Designing a minibinder against the bacterial arginine repressor

Target, the arginine repressor: MSEGTNGAPASRAARQARIRDLVAAGHVSSQSELGQRLAEEGMAVSQGTLSRDLVEIGAVRGRDLEGNPCYTIPSGEHPSDVTTGSPAWTRLARLTRELCTGVQHNDSLVVLKTPPGAAQYFGSAIDKAGSAVILGTIAGDDTIALICARGIGADELADAFREMAETGAPAALLAHG

Starting binder, 67 residues: GITVEPEYDPEDDAVDVTAYDENGNELDVDAFYEEADDYYGYRYYLIYYFPDGEVRVFIFYVIIPAQ

Folding the sequences together gives this model.
Amino acid sequence: MSEGTNGAPASRAARQARIRDLVAAGHVSSQSELGQRLAEEGMAVSQGTLSRDLVEIGAVRGRDLEGNPCYTIPSGEHPSDVTTGSPAWTRLARLTRELCTGVQHNDSLVVLKTPPGAAQYFGSAIDKAGSAVILGTIAGDDTIALICARGIGADELADAFREMAETGAPAALLAHG
Amino acid sequence: GITVEPEYDPEDDAVDVTAYDENGNELDVDAFYEEADDYYGYRYYLIYYFPDGEVRVFIFYVIIPAQ
Repeated sequence: MSEGTNGAPASRAARQARIRDLVAAGHVSSQSELGQRLAEEGMAVSQGTLSRDLVEIGAVRGRDLEGNPCYTIPSGEHPSDVTTGSPAWTRLARLTRELCTGVQHNDSLVVLKTPPGAAQYFGSAIDKAGSAVILGTIAGDDTIALICARGIGADELADAFREMAETGAPAALLAHG
Repeated sequence: GITVEPEYDPEDDAVDVTAYDENGNELDVDAFYEEADDYYGYRYYLIYYFPDGEVRVFIFYVIIPAQ
């Protein structure tokens, strides 16, 4: 009897579980390396599929304590330490640590700064997280303006992004629904 | 600068992207994409992490022909 025929890794869930395991082991520094590792295990996928998988599981490429690039995901083993939320919230928090280089605000808007070219990418991650406290985003090249929802102070929202920039963990304000 | 060569993969409904520097050397970039709102196609983000820690993101647009 062949378990391999019946248990072929055709499902998205099985592939994403394997990607999570590989990333958690701390040995993945790029999409190219991850794709190569999957191919060696019979799970070859296109770059586009891999990109979608990484977004859906909340994986972000950052740097380890030695400064070396590595993909990470906030652990699903932190339910008591973080507000429950989608992988999109977890990914946003990690991206904020990696891409948010400044946070400012006035009475009604929060302004985020990013590396060159990154504002639209970071802004898309904000939109995908879908927070009720953000009415909308406007992104330029290196600058994002956040429009606060009714009843949300710009200072509160700015503090949430500063917290995520420092910790890489979801901020409670952004995760409530 | 950087030259980008997209290749549409209809089986995955996705575009694979290879990037090259001005000397023709292949760059190791991460790519992320999303469906475009205002045309049939995708918006791609190419993220390059420089050795000194600097990050740069390049954006390009892919229009997918109707099948």

The starting binder lay across two patches of the target. On one, binder D12, D16, V17, A31 and Y33 met the stretch from target S46 to R52, while binder D30 reached target Q31, R61 and Y71. On the other, the binder's strands covered target P115 to K128, with binder F32, Y45 and I47 around target Y121.

All structures here were computed, and every statement about binding is a prediction drawn from a modelled interface, with nothing measured. Each design was made from, and compared with, the best one so far, called the reference.

With V17H+V29T+Y49Q, predicted binding dropped. Binder V17 had hydrogen-bonded to target Q47 through its backbone, Y49 had rested against target R61, and V29 had no stable contact. The variant could not be placed confidently on the target. Valine and tyrosine both suit strands, so their loss may have mattered to the fold, but no single change could be blamed.

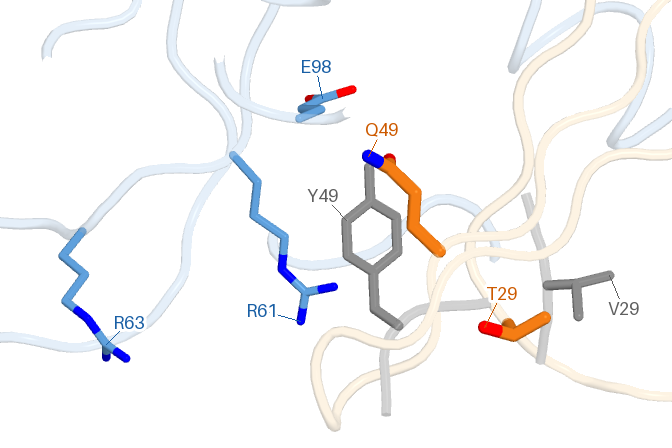
Binder Y49Q and V29T near target R61, R63 and E98, with old side chains gray, new ones orange and target residues blue. These views use one predicted model apiece and draw its polar contacts as dashes; the text goes by what most predictions agree on, which may be fewer bonds.

Carrying F50Y+V55T+V57N, the binder was predicted to interact more weakly than the reference, and it had no reliable pose. Binder V55 had lain against target P115, and V57 against target G117 and A118, with a backbone hydrogen bond to target P116. Binder F50 had only grazed target R63. Polar side chains plausibly fitted poorly on that largely nonpolar patch.

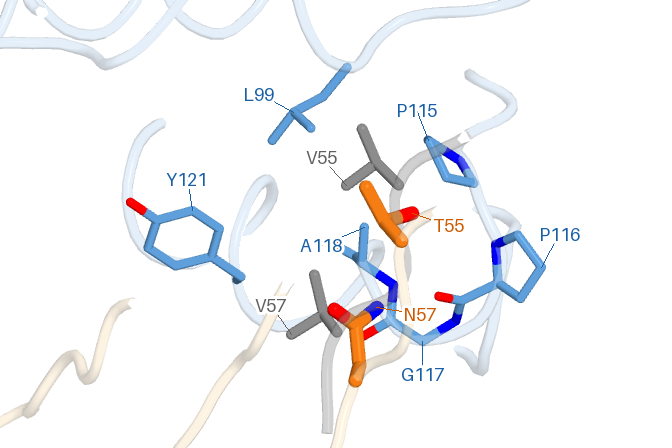
Binder V57N and V55T, overlaid on the reference pose, near target L99, P115 to A118 and Y121.

Swapping in D12Q+D16L+E34Y gave a weaker predicted binder, with no dependable placement. Binder D12 had hydrogen-bonded to target S46 and T49, D16 to the backbone of target Q47 and G48, and E34 to target S124 while forming a salt bridge with target K128. Removing three carboxylates at once probably cost too many polar anchors.

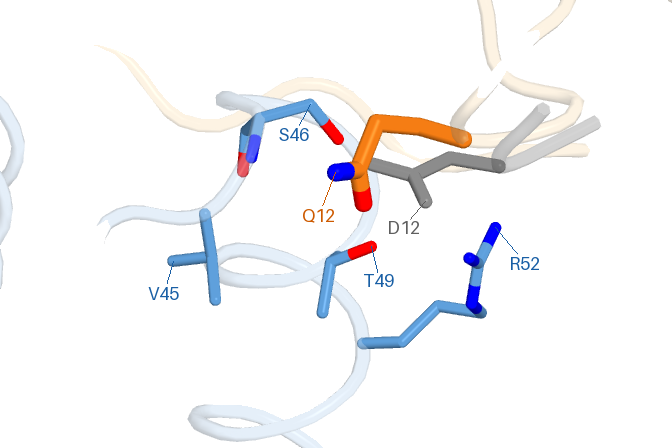
Binder D12Q, overlaid on the reference pose, near target V45, S46, T49 and R52.

When Y44M was tried, modelled binding held steady. Neither tyrosine nor methionine made a lasting target contact here, and a new hydrogen bond from binder D28 to target S30 brought no clear benefit. The reference stayed as it was.

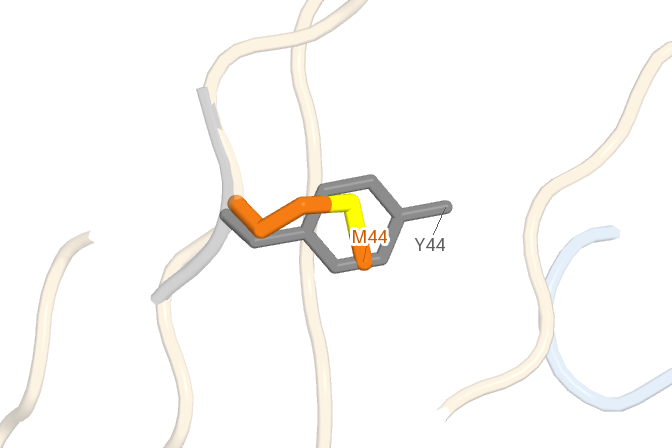
Binder Y44M, with no target residue close enough to draw.

With D13S+E34D+I47A, the predicted interaction was weaker than the reference's, and the pose was uncertain. Binder D13 had no stable contact to lose. Aspartate kept the charge of binder E34 but had less reach toward target S124 and K128, and alanine removed most of the side chain that binder I47 had set against target Y121. Either shortening could have been responsible.

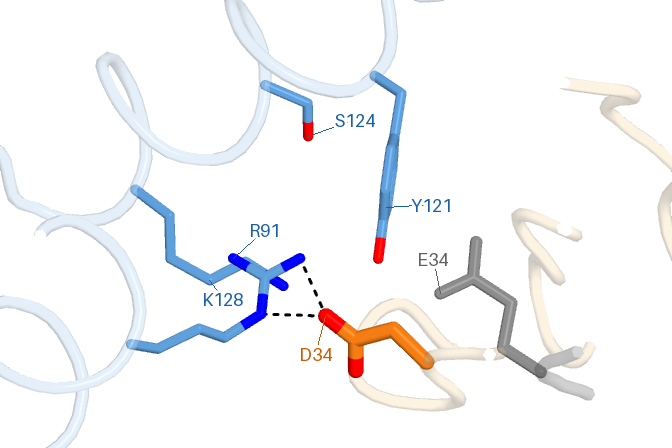
Binder E34D beside target R91, Y121, S124 and K128.

Putting in D13A+E34L+Y45F left a weaker binder in the model, again without a trustworthy pose. Leucine could not reproduce the hydrogen bond and salt bridge of binder E34, while phenylalanine kept the ring that binder Y45 had laid on target Q120 and Y121, minus its hydroxyl. Losing E34 was the likelier cause, though it had never been changed alone.

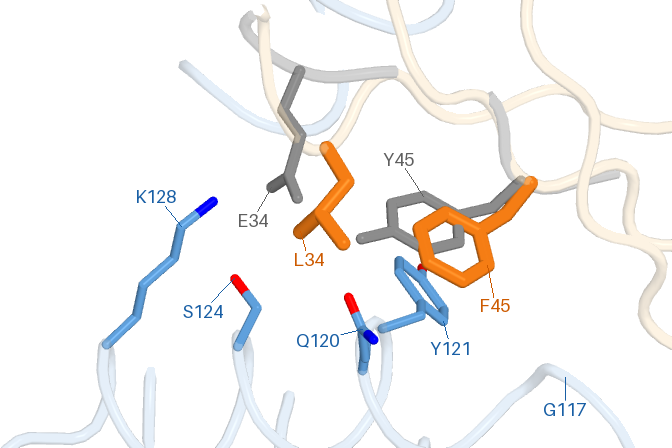
Binder Y45F and E34L near target G117, Q120, Y121, S124 and K128.

With R56L, predicted binding fell, and no confident complex emerged. Binder R56 had only brushed target P116, so the contacts did not explain the loss.

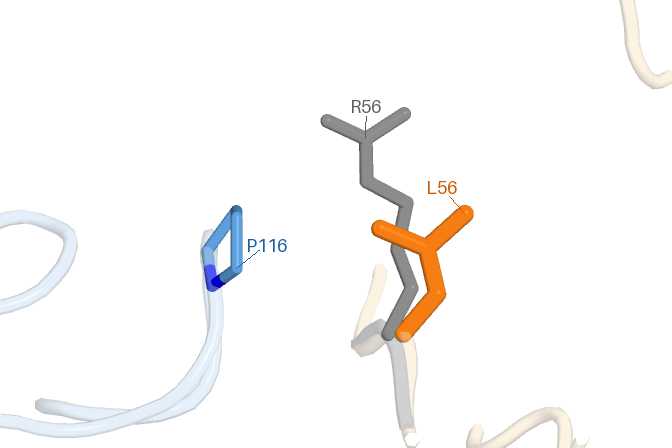
Binder R56L beside target P116.

Carrying F32D+Y48Q+V55L, the binder formed a stronger predicted interaction and became the reference. Binder F32 had packed against target V55 and Y121. Aspartate instead formed a salt bridge with target R91 and hydrogen-bonded to target Y121, suggesting that an apparently hydrophobic spot had polar partners to offer. The longer binder L55 kept target P115 and also reached target L99, while position 48 made no lasting contact either way. Binder A14 gained packing on target R52, although D12 and D16 each gave up a hydrogen bond. The credit belonged to the three changes together.

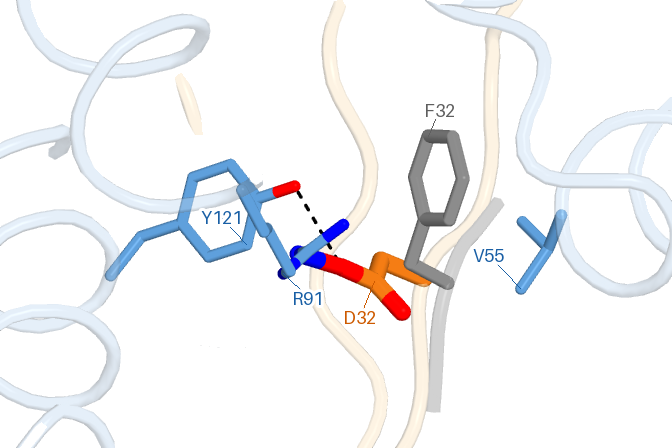
Binder F32D, with the old binder overlaid on the new pose, near target V55, R91 and Y121.

Swapping in D12Y gave a design predicted to bind much like the reference, and it was not kept. In the reference, binder D12 now formed salt bridges with target R15 and R52. Tyrosine traded those for packing on target R12, T49, R52, D53 and E56 and hydrogen bonds to target Q16 and D53. Broader contact apparently just offset the lost charge pairing.

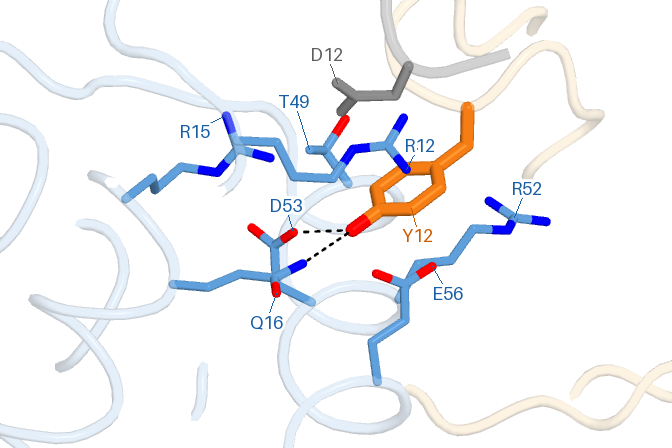
Binder D12Y among target R12, R15, Q16, T49, R52, D53 and E56.

When I47Y was tried, modelled binding dropped sharply and the pose became unreliable. Binder I47 had packed against target Y121, where a bulky ring may not have fitted. Together with the earlier design containing alanine, this hinted at a preference for a medium-sized hydrophobic side chain.

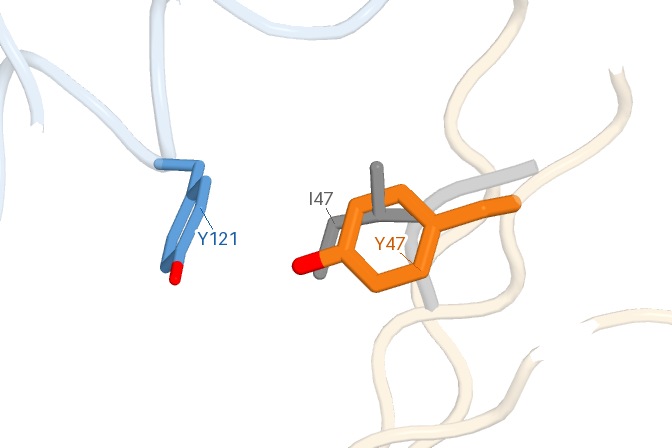
Binder I47Y, overlaid on the reference pose, beside target Y121.

With Y45H, the interaction was predicted to be weaker than the reference's, and no pose was convincing. Binder Y45 had also packed on target Y121. The smaller, more polar histidine may have covered that ring less well or supported the binder's strand less well.

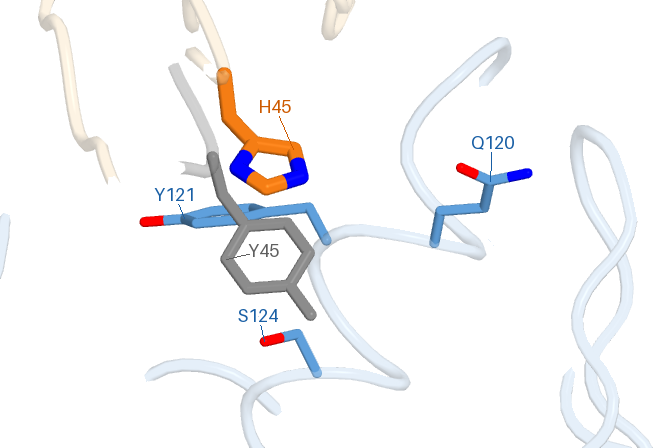
Binder Y45H near target Q120, Y121 and S124.

Swapping in A31S+Y44M+Y61N produced a stronger predicted binder, which became the reference. Binder A31 had only skimmed target S51 and V55 in the outgoing reference. Serine made backbone hydrogen bonds to target Q31 and S51 and further hydrogen bonds to target Q47 and S51, as might be expected of a small hydroxyl among polar neighbours. Binder D13 also gained a salt bridge with target R52, and D16 regained its bond to the backbone of target G48. Binder M44 and N61 had no stable contacts, and Y44M had earlier been neutral, making serine the likeliest contributor, though it was not isolated.

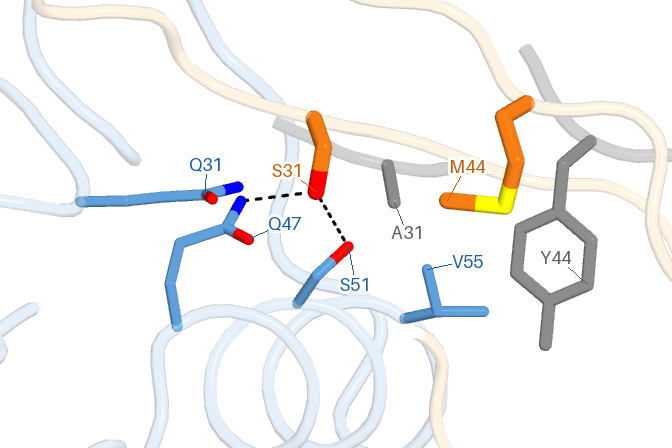
Binder A31S and Y44M, with target Q31, Q47, S51 and V55.

With Y33I+E34Y+V57Y, predicted binding fell steeply and the binder shifted. Binder Y33 had packed on target R52 and V55, which isoleucine only grazed. Tyrosine at 34 still lay against target K128 but lost the hydrogen bond to target S124. Tyrosine at 57 met target L99 and P115, giving up valine's backbone bond to target P116 and packing on target G117, A118 and Y121. New contacts, including a salt bridge from binder E35 to target R52, evidently did not compensate.

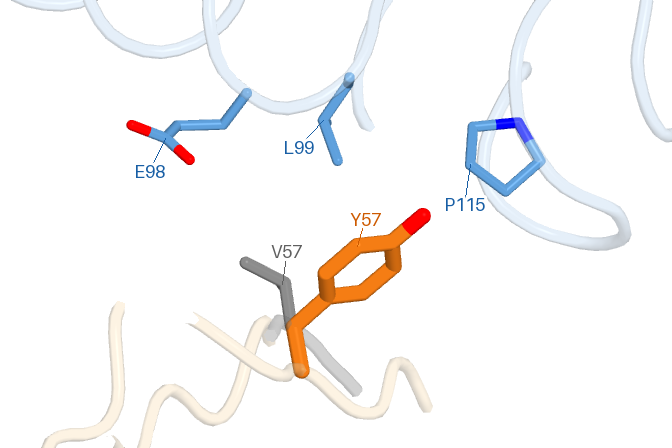
Binder V57Y, with the old binder overlaid on the new pose, near target E98, L99 and P115.

Carrying P51E, the binder formed a far stronger predicted interaction and became the reference. Neither residue at this position held a target contact, but the pose moved. Binder E34 gained a salt bridge with target R91 and packing on target Y121, and binder D30 packed against target R61, while binder D32 let go of target Y121. The effect was probably indirect: proline lacks the backbone NH that strands use for pairing, so replacing it may have reshaped the sheet. Extra negative charge could also have suited this arginine-rich surface.

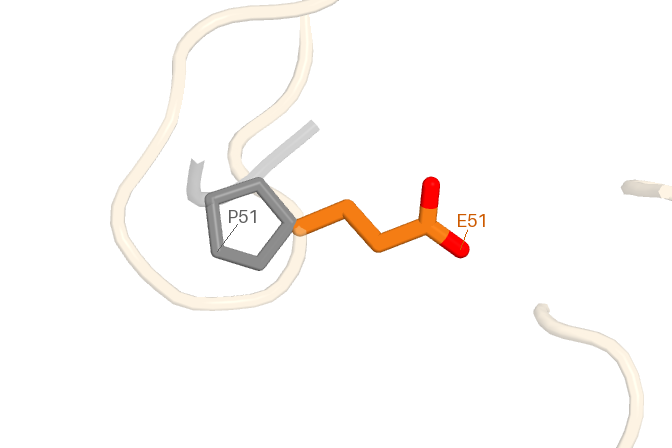
Binder P51E, with no target residue near enough to be shown.

Swapping in M44L+Y45F+L55F gave a much weaker predicted binder. In the reference's new pose, binder M44 packed on target Q120 and Y121, and the branched leucine lost both contacts. Binder F45 settled against target Y121, and F55 met target L99 and P115 where leucine had met target P69. Binder D12 also lost its salt bridge to target R12. The rings found partners, but apparently at a cost to the overall fit.

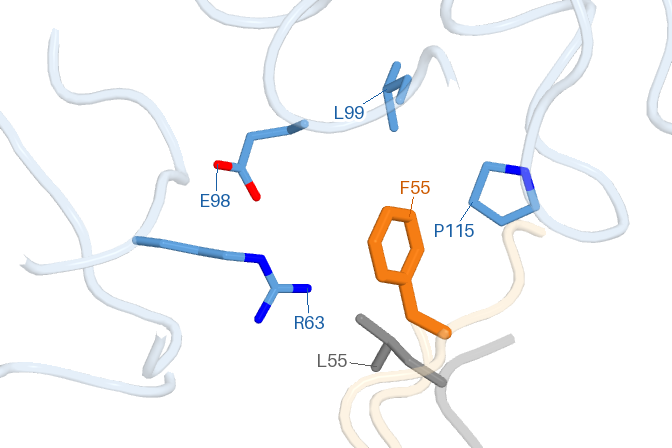
Binder L55F, with the old binder overlaid on the new pose, near target R63, E98, L99 and P115.

When D32E+L46P+I59L was tried, modelled binding dropped a long way. Binder E32 kept the salt bridge to target R91 and added contacts with target Y121. Binder L46 had packed on target L99 and Y121, but proline retained only Y121, and binder position 59 exchanged target A118 for Q120. Proline within a strand was the main suspect, though the changes were not separated.

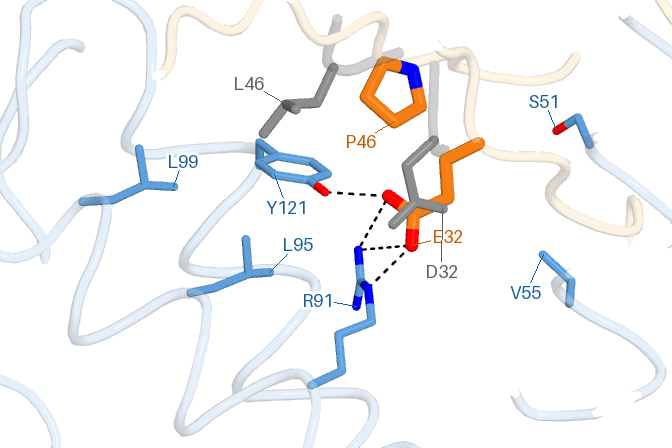
Binder D32E and L46P near target S51, V55, R91, L95, L99 and Y121.

With S31N+E35N+L46Y, the predicted interaction was far weaker than the reference's. Binder N31 kept serine's hydrogen-bond partners, and E35 had been only marginally in contact. Binder Y46, like proline before it, kept target Y121 but lost target L99, and binder D12 lost its hold on target R12 and T49. Leucine may have been especially well shaped to span L99 and Y121, though the larger residue at 31 or the lost charge at 35 could have contributed.

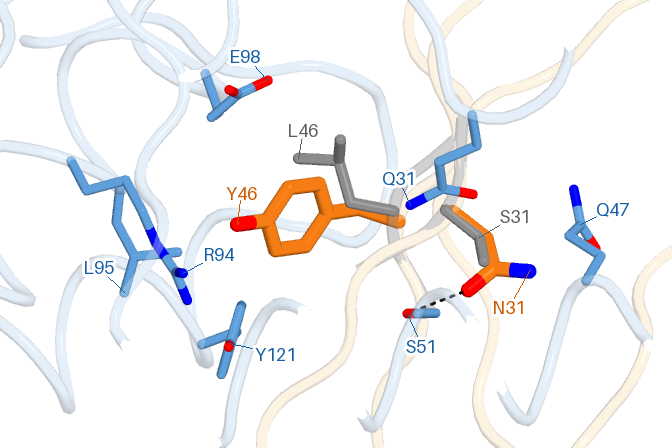
Binder S31N and L46Y near target Q31, Q47, S51, R94, L95, E98 and Y121.

Putting in A14L+V17P+Y33Q left a far weaker predicted binder with no reliable pose. Binder A14 had nestled against target G48 and R52, perhaps with little room for leucine. Proline at 17 could have disrupted both its strand and the backbone bond to target Q47. Glutamine lacked the ring that binder Y33, hydrogen-bonded to target R52, had laid across target R52 and V55.

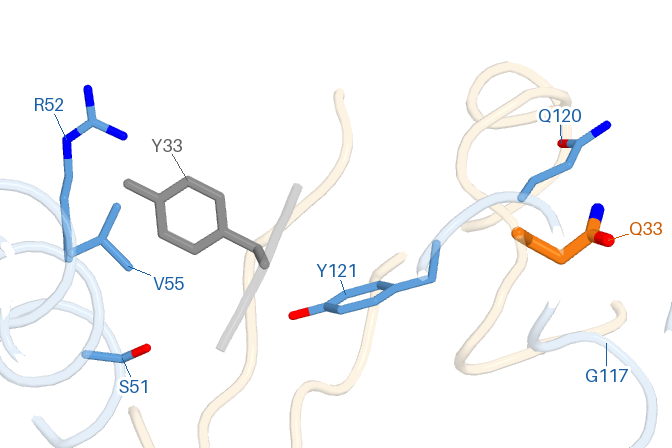
Binder Y33Q, overlaid on the reference pose, near target S51, R52, V55, G117, Q120 and Y121.

The best design overall carried A31S+F32D+Y44M+Y48Q+P51E+V55L+Y61N. It had a confidently modelled interface and was predicted to bind far better than the start.

Final binder: GITVEPEYDPEDDAVDVTAYDENGNELDVDSDYEEADDYYGYRMYLIQYFEDGELRVFIFNVIIPAQ

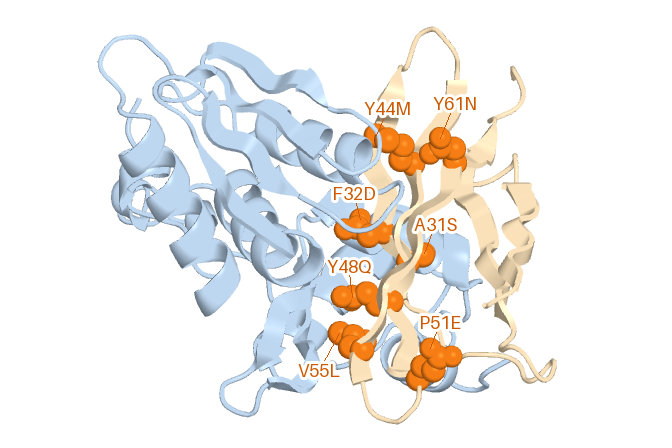
The final complex, with the target pale blue, the binder pale orange and the side chains that differ from the start as orange spheres.

For this target, the predictions favored an acidic binder strand built around positions 30 to 34. Binder D30 paired with target R61, D32 with target R91, and E34 with target R91 and K128. Between them, a small hydroxyl at 31 bonded to target Q47 and S51, and an aromatic at 33 covered target R52 and V55. Binder D12 and D13 added salt bridges to target R12 and R52, although position 12 had tolerated tyrosine, while a small A14, D16 and the backbone of V17 met target S46 to G48.

On the other patch, the models favored moderately sized hydrophobic side chains: binder M44, L46, V57 and I59 against target L99, A118, Q120 and Y121, with binder F50 and L55 on target P69. They disfavored proline in the strands, most directly at binder position 51, and the single changes Y45H, I47Y and R56L, even though those positions made no firm contact in the final pose. Designs that replaced binder Y33, E34 or L46, or put rings at 55 or 57, also fared worse in the predictions, but always alongside other changes, so those cautions were less certain.